A minibinder against YukD, one mutation at a time

The target is YukD from Streptococcus intermedius, possibly a single domain of it: MRYEKINLTVKYKENYLDIRISNSLTWFCLEKLLYENVVANLSFPLDGQMHLQVKGKNIHIEKSDLLAYYPIGNGDVLEIIS

The starting binder has 72 residues: DPGNSAEIRYPWKGKTITLVAVLEDGRITVYLKSDEASEAEIEEFAEYMIKNGKYARVARFAANIVEALRRQ

Modelled complex:
């Protein structure tokens, strides 16, 4: 398996952030980083647990898996849903 | 190595300015670049981010992505 950087847009409510990151990151680490650096800066306590969803794709995410294991790539949007 | 760097892209006055965190020789450095903006425009963006208290948080975010990749 070959790792690469992918261009993703992260959406939280009405906020968008464009990032370029290695797909060798786990979903667990990505969720933690997004919570600490995006969600916590924009929201008081969450209305529930934070979840990531790939917009327009019916993908079940296992948090211990690498992003590279999933059919995501440049131009995909990760929605933060609480 | 794609795991040695991470980028965050910002729209600024109709152009794109990119914050980069990169691991080289065990050290993480953070810098701004753009294919579209002049160095003066990049400096203006940097001053805006510092004045509004955003630069340190965004730089830390990018550095933390690189650190997470190194540690996992």
């Amino acid at each position: 398996m070959r790792y690469e950087k992918i261009n993703l847009t992260v959406k939280y409510k009405e906020n968008y952030l464009d990032i370029r990151i290695s797909n060798s990151l786990t979903w667990f680490c990505l969720e933690k980083l997004l919570y600490e650096n995006v969600v916590a800066n924009l929201s008081f306590p969450l209305d529930g647990q934070m979840h990531l969803q790939v917009k327009g794709k019916n993908i079940h995410i296992e948090k211990s898996d690498l992003l590279a294991y999933y059919p995501i790539g440049n131009g995909d949007v990760l929605e933060i849903i609480s | 190595d794609p795991g040695n760097s991470a980028e965050i892209r910002y729209p600024w006055k109709g152009k794109t300015i990119t914050l980069v965190a990169v691991l080289e020789d065990g050290r993480i450095t953070v810098y701004l670049k753009s294919d579209e903006a002049s160095e003066a425009e990049i400096e203006e963006f940097a001053e805006y981010m510092i004045k509004n208290g955003k630069y340190a948080r965004v730089a830390r975010f990018a550095a933390n992505i690189v650190e997470a990749l190194r540690r996992q």

The site on YukD combines an exposed strand, L17 to S22, with the loop that follows it and a helical surface around L33, N37 and V38. The binder's first strand pairs with the target strand, E7 and R9 making backbone hydrogen bonds to target R20 and D18. Its second helix lays F61, I65 and L69 across the largely hydrophobic surface alongside. All structures and binding effects here come from computation, not measurement. Each trial mutates the best design so far, called the reference, and is compared with it.

Trial 1 is G53L, and its predicted binding is far worse than the reference's. G53 sits in a binder loop with no steady target contact, yet the variant cannot be placed confidently on YukD. The contacts do not explain this; perhaps the loop needs a backbone conformation that glycine adopts more easily than leucine.

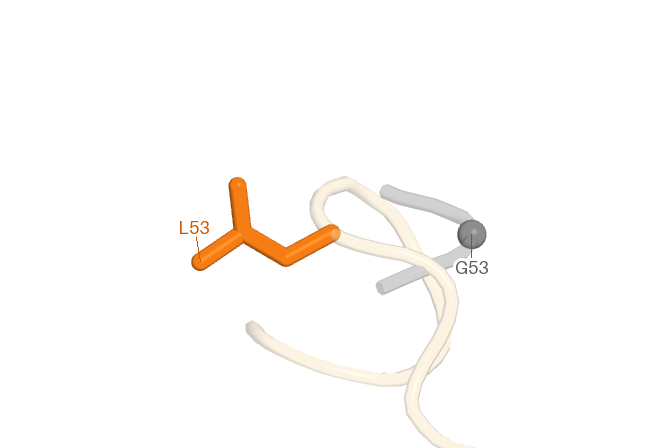
G53L is overlaid on the reference pose, old residue gray and new orange, with no target residue (blue in these close-ups) near enough to draw. These views use one predicted model apiece and draw its polar contacts as dashes; a bond that most other predictions lack is treated as absent in the text.

In trial 2, modelled binding after E7S deteriorates sharply. Besides pairing with the backbone of target R20, binder E7 rests against that arginine, and with serine no reliable pose emerges. Serine could make the same backbone bond, so the loss probably lies in the side chain, which is shorter and has no negative charge to complement the arginine.

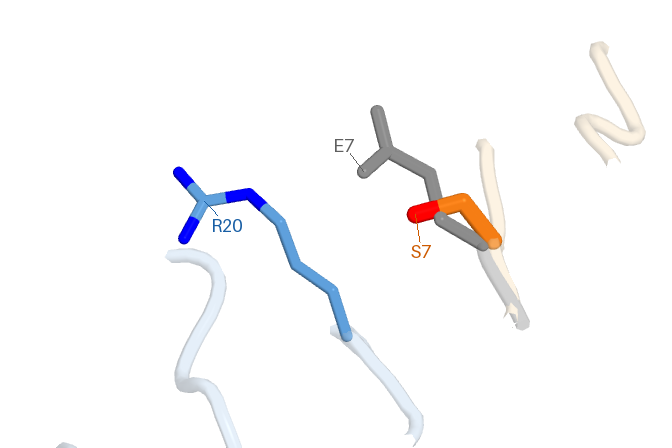
E7S is overlaid on the reference pose beside target R20.

For I65H, in trial 3, the affinity prediction is a steep decline from the reference. I65, on the binder's second helix, fits against target I21 and L33, bridging the strand and the helix. The histidine variant has no convincing bound arrangement, presumably because a flat, polar ring is ill suited to the space between two aliphatic side chains.

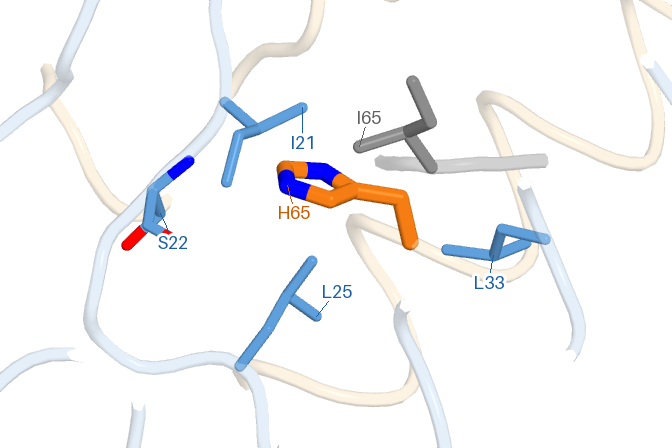
I65H is shown with target I21, S22, L25 and L33.

The E7T variant of trial 4 shows greatly reduced computed binding. As with serine, the contact with target R20 gives way to an uncertain pose. Threonine generally sits well in strands, so strand preference alone seems unable to replace glutamate's reach and charge.

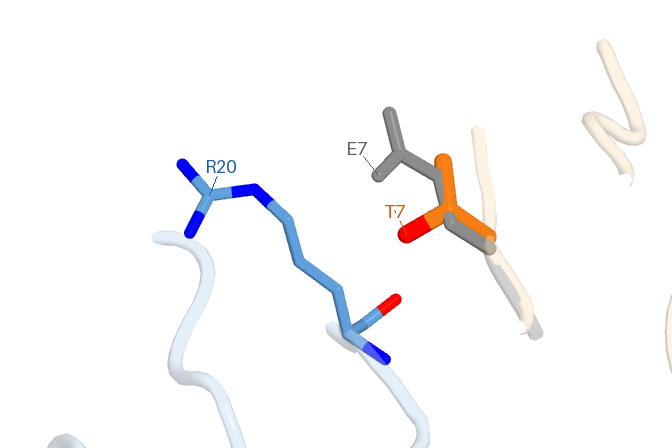
E7T is superimposed on the reference pose next to target R20.

Trial 5 sets Q72R against the reference, and binding is predicted to be much weaker. The binder's terminal glutamine hydrogen-bonds to the backbone of target S24 and T26, makes a further bond to T26 and leans on L25. With arginine, the complex is no longer well defined. A glutamine amide both donates and accepts hydrogen bonds, whereas the longer, charged arginine side chain only donates, which may be a poor match for this loop.

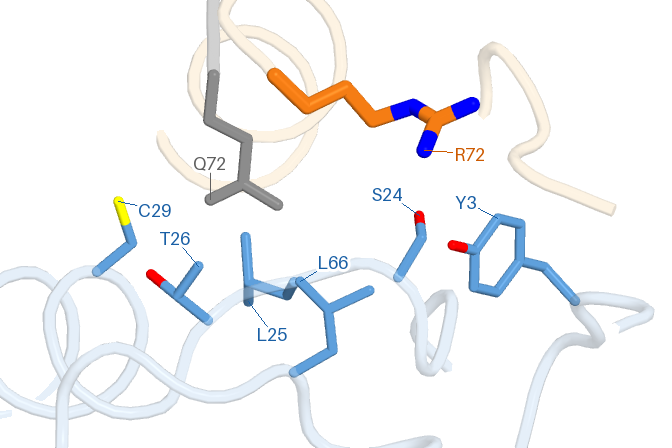
Q72R is overlaid on the reference pose among target Y3, S24, L25, T26, C29 and L66.

After I8L, in trial 6, expected binding falls a long way. I8 projects from the binder's pairing strand onto target L17, and its leucine isomer yields no dependable pose. Hydrophobicity hardly changes, so shape is the likely issue: moving the branch away from the beta carbon alters the packing and lowers the preference for a strand.

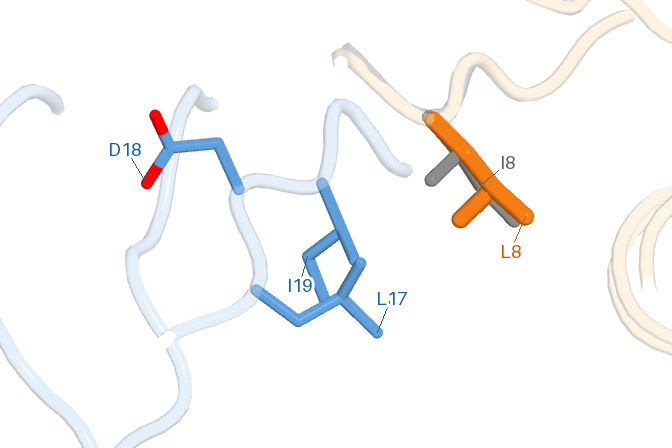
I8L is shown opposite target L17, D18 and I19.

For V58L, in trial 7, predicted affinity is a large improvement over the reference. Neither side chain at this position in the binder's second helix touches the target consistently. Further along, binder A68 gains contact with target L33 while F61 gives it up. The larger leucine may change how the helix settles, though that is an inference. V58L is carried forward in the new reference.

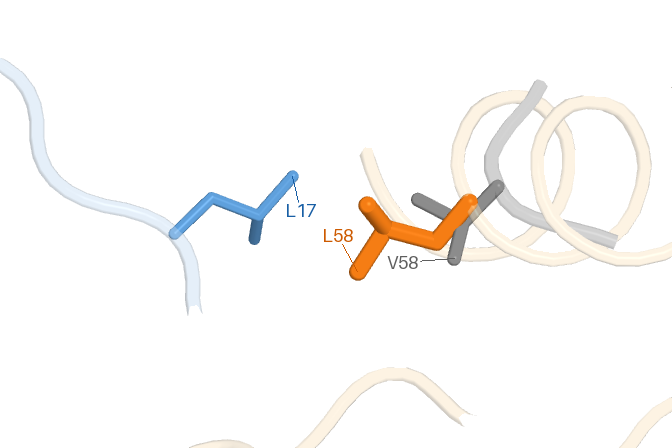
V58L is shown near target L17.

The I8V variant of trial 8 shows much weaker modelled binding. Valine still reaches target L17, but binder A68 loses target L33, and F61 returns to L33 and also meets L34. This reverses the shift that accompanied V58L. Since valine keeps the beta branch and leucine keeps the volume, and both fare badly, the position appears to need the two features together.

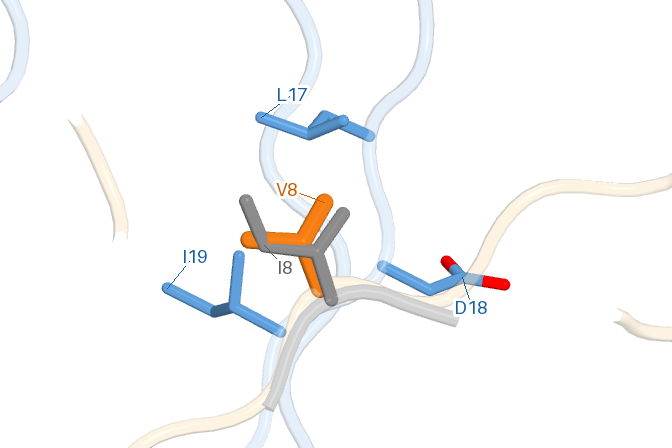
I8V is shown with target L17, D18 and I19.

Trial 9 is R60Q, and its computed binding is about equivalent to the reference's. Arginine and glutamine alike only graze target N37 from the binder's second helix, so the positive charge seems to contribute little there. The reference keeps R60.

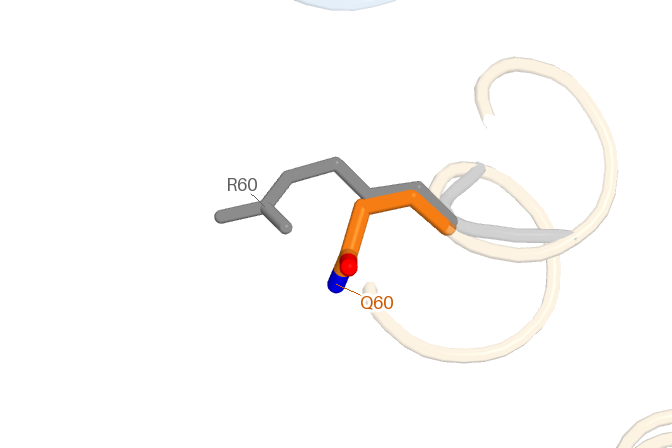
R60Q is shown with no target residue close enough to draw.

In trial 10, predicted binding after Y10R deteriorates severely. Y10, on the binder's first strand, joins I8 and F61 in covering target L17, and the arginine variant finds no clear placement. Exchanging an aromatic ring for a flexible, charged group probably spoils this hydrophobic cluster.

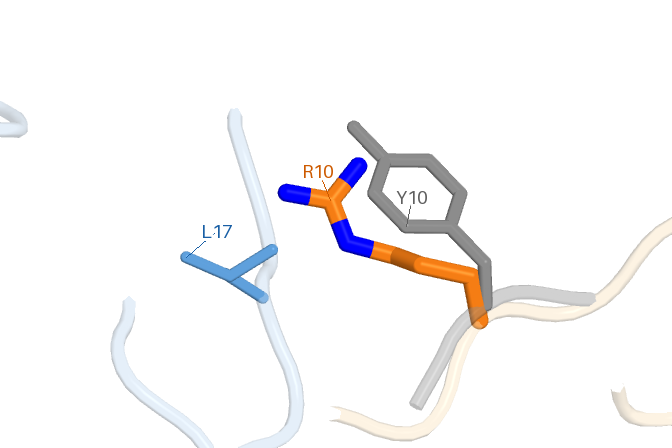
Y10R is overlaid on the reference pose beside target L17.

For N64D, in trial 11, the affinity prediction is an improvement over the reference. Aspartate preserves the hydrogen bond that asparagine makes from the binder's second helix to target N37, and binder L69 picks up a contact with target S24. The new carboxylate lies near target E36, which would ordinarily be unfavorable. A stronger bond to N37 from a charged acceptor might outweigh that repulsion. N64D joins V58L in the reference.

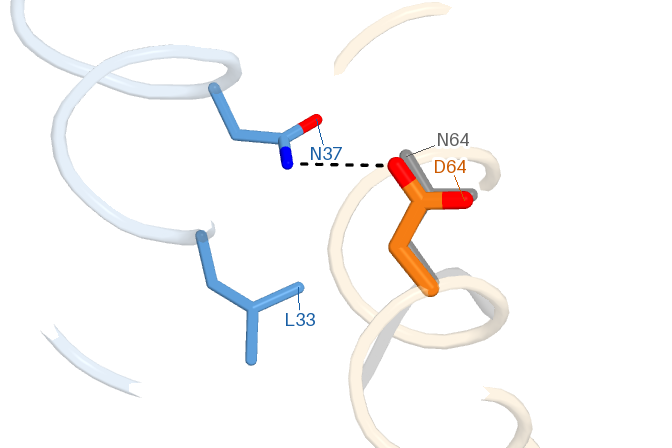
N64D is shown with target L33 and N37.

The A56R variant of trial 12 shows essentially unchanged binding in the model. Neither alanine nor arginine makes a lasting target contact from this part of the binder's second helix, which suggests room for a long side chain but nothing for it to gain. A56 stays.

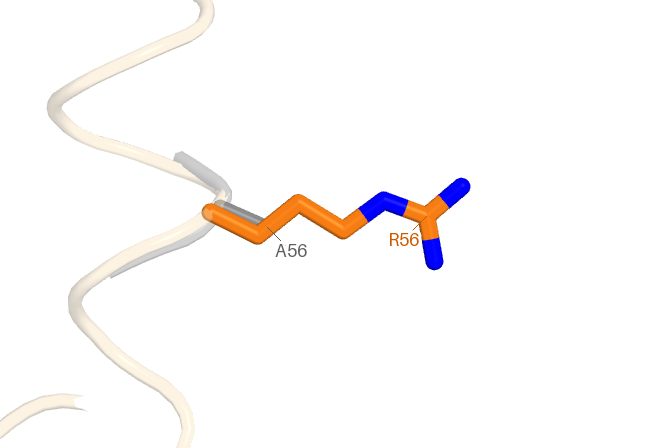
A56R is shown with no target residue within drawing range.

Trial 13 compares E7L with the reference, and its expected binding is far worse. The backbone pairing and side-chain contact with target R20 again give way to an unreliable pose. Leucine offers more nonpolar surface than serine or threonine, yet does not rescue the position. All three lack the carboxylate, supporting the idea that negative charge matters here, perhaps because binder R9 also brings a positive charge close to target R20.

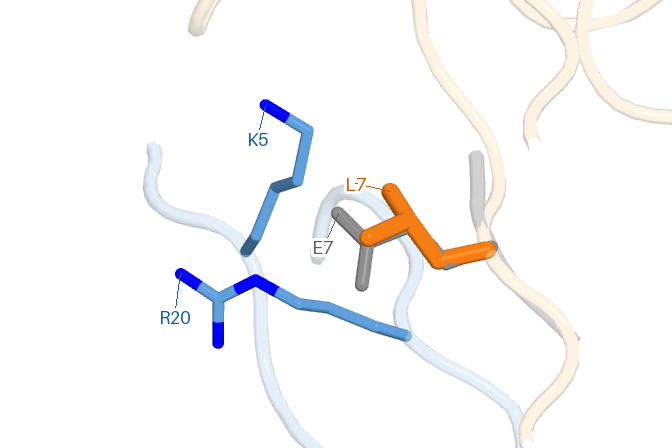
E7L is superimposed on the reference pose with target K5 and R20.

After P2Y, in trial 14, computed binding drops steeply. Proline in the binder's N-terminal loop nestles against target Y3 and E4, whereas tyrosine only brushes K5 and S22. Binder L69 also loses target S24. The compact, rigid proline likely holds the loop in a fit that the larger ring cannot reproduce.

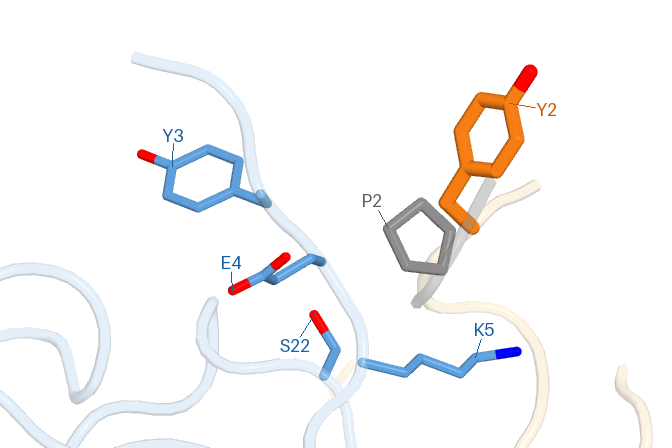
P2Y is shown with target Y3, E4, K5 and S22.

For D64L, in trial 15, predicted affinity is a large decline from the reference. Leucine removes the like charge near target E36 and contacts target L33, but forfeits the hydrogen bond to N37. Meanwhile binder I65 gains contact with L33 and A68 loses it. Given that both asparagine and aspartate bond to N37, that polar interaction looks more valuable than added hydrophobic contact.

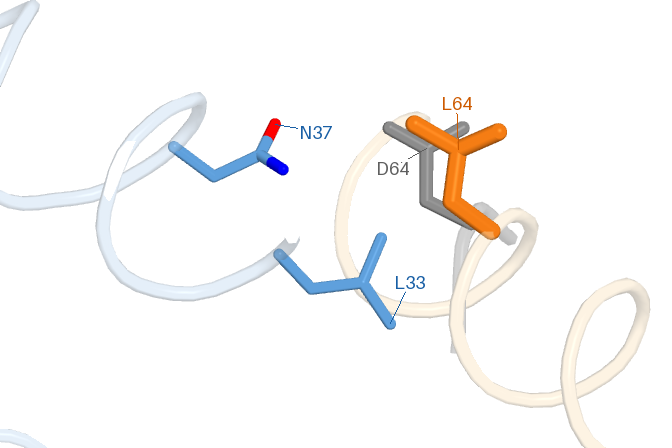
D64L is shown beside target L33 and N37.

The I17Y variant of trial 16 shows improved modelled binding. Binder position 17 lies on the second strand, and neither residue there engages the target steadily. What changes is that binder L58 now rests on target L17. The tyrosine may act through the binder's own packing, nudging the helix toward the target. I17Y is kept.

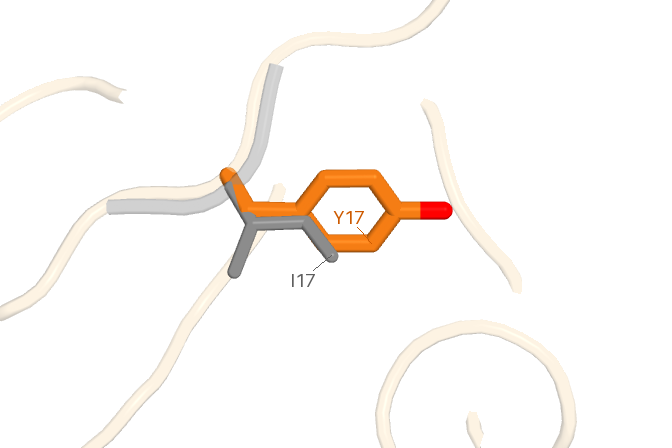
I17Y is shown with no target residue near enough to draw.

The best design carries I17Y, V58L and N64D, has a confidently modelled interface, and is predicted to bind far better than the start. Its sequence is: DPGNSAEIRYPWKGKTYTLVAVLEDGRITVYLKSDEASEAEIEEFAEYMIKNGKYARLARFAADIVEALRRQ

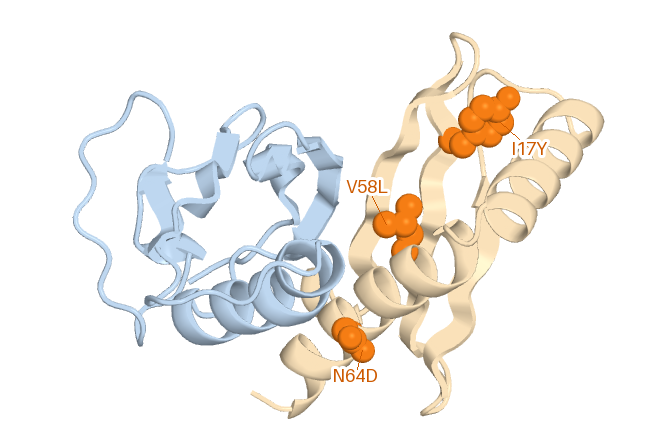
The whole complex is shown with YukD pale blue, the binder pale orange and the side chains of Y17, L58 and D64 as orange spheres.

The predictions favor a binder that pairs a strand with target D18 and R20 and surrounds target L17 with closely fitting hydrophobic side chains. On that strand, this means glutamate at 7, isoleucine at 8 and the aromatic tyrosine at 10. From the helix, L58 and F61 complete the cover of target L17, with F61 also reaching N37 and V38. Binder I65, A68 and L69 continue the nonpolar face over target I21, L33 and L25. The favored polar anchors are an acceptor at 64 for target N37, preferably aspartate, and glutamine at 72 for the target's S24 to T26 loop, while proline at 2 suits target Y3 and E4.

They argue against removing the acid at binder position 7, reshaping I8 even conservatively, putting arginine at 10 or histidine at 65, giving up the hydrogen bonds at 64 and 72, or replacing P2 or G53 with bulky residues. Binder positions 56 and 60 tolerate the charge changes tried. Positions without direct contact still deserve attention, since larger side chains at 17 and 58 both raise predicted affinity, apparently by adjusting how the existing interface fits.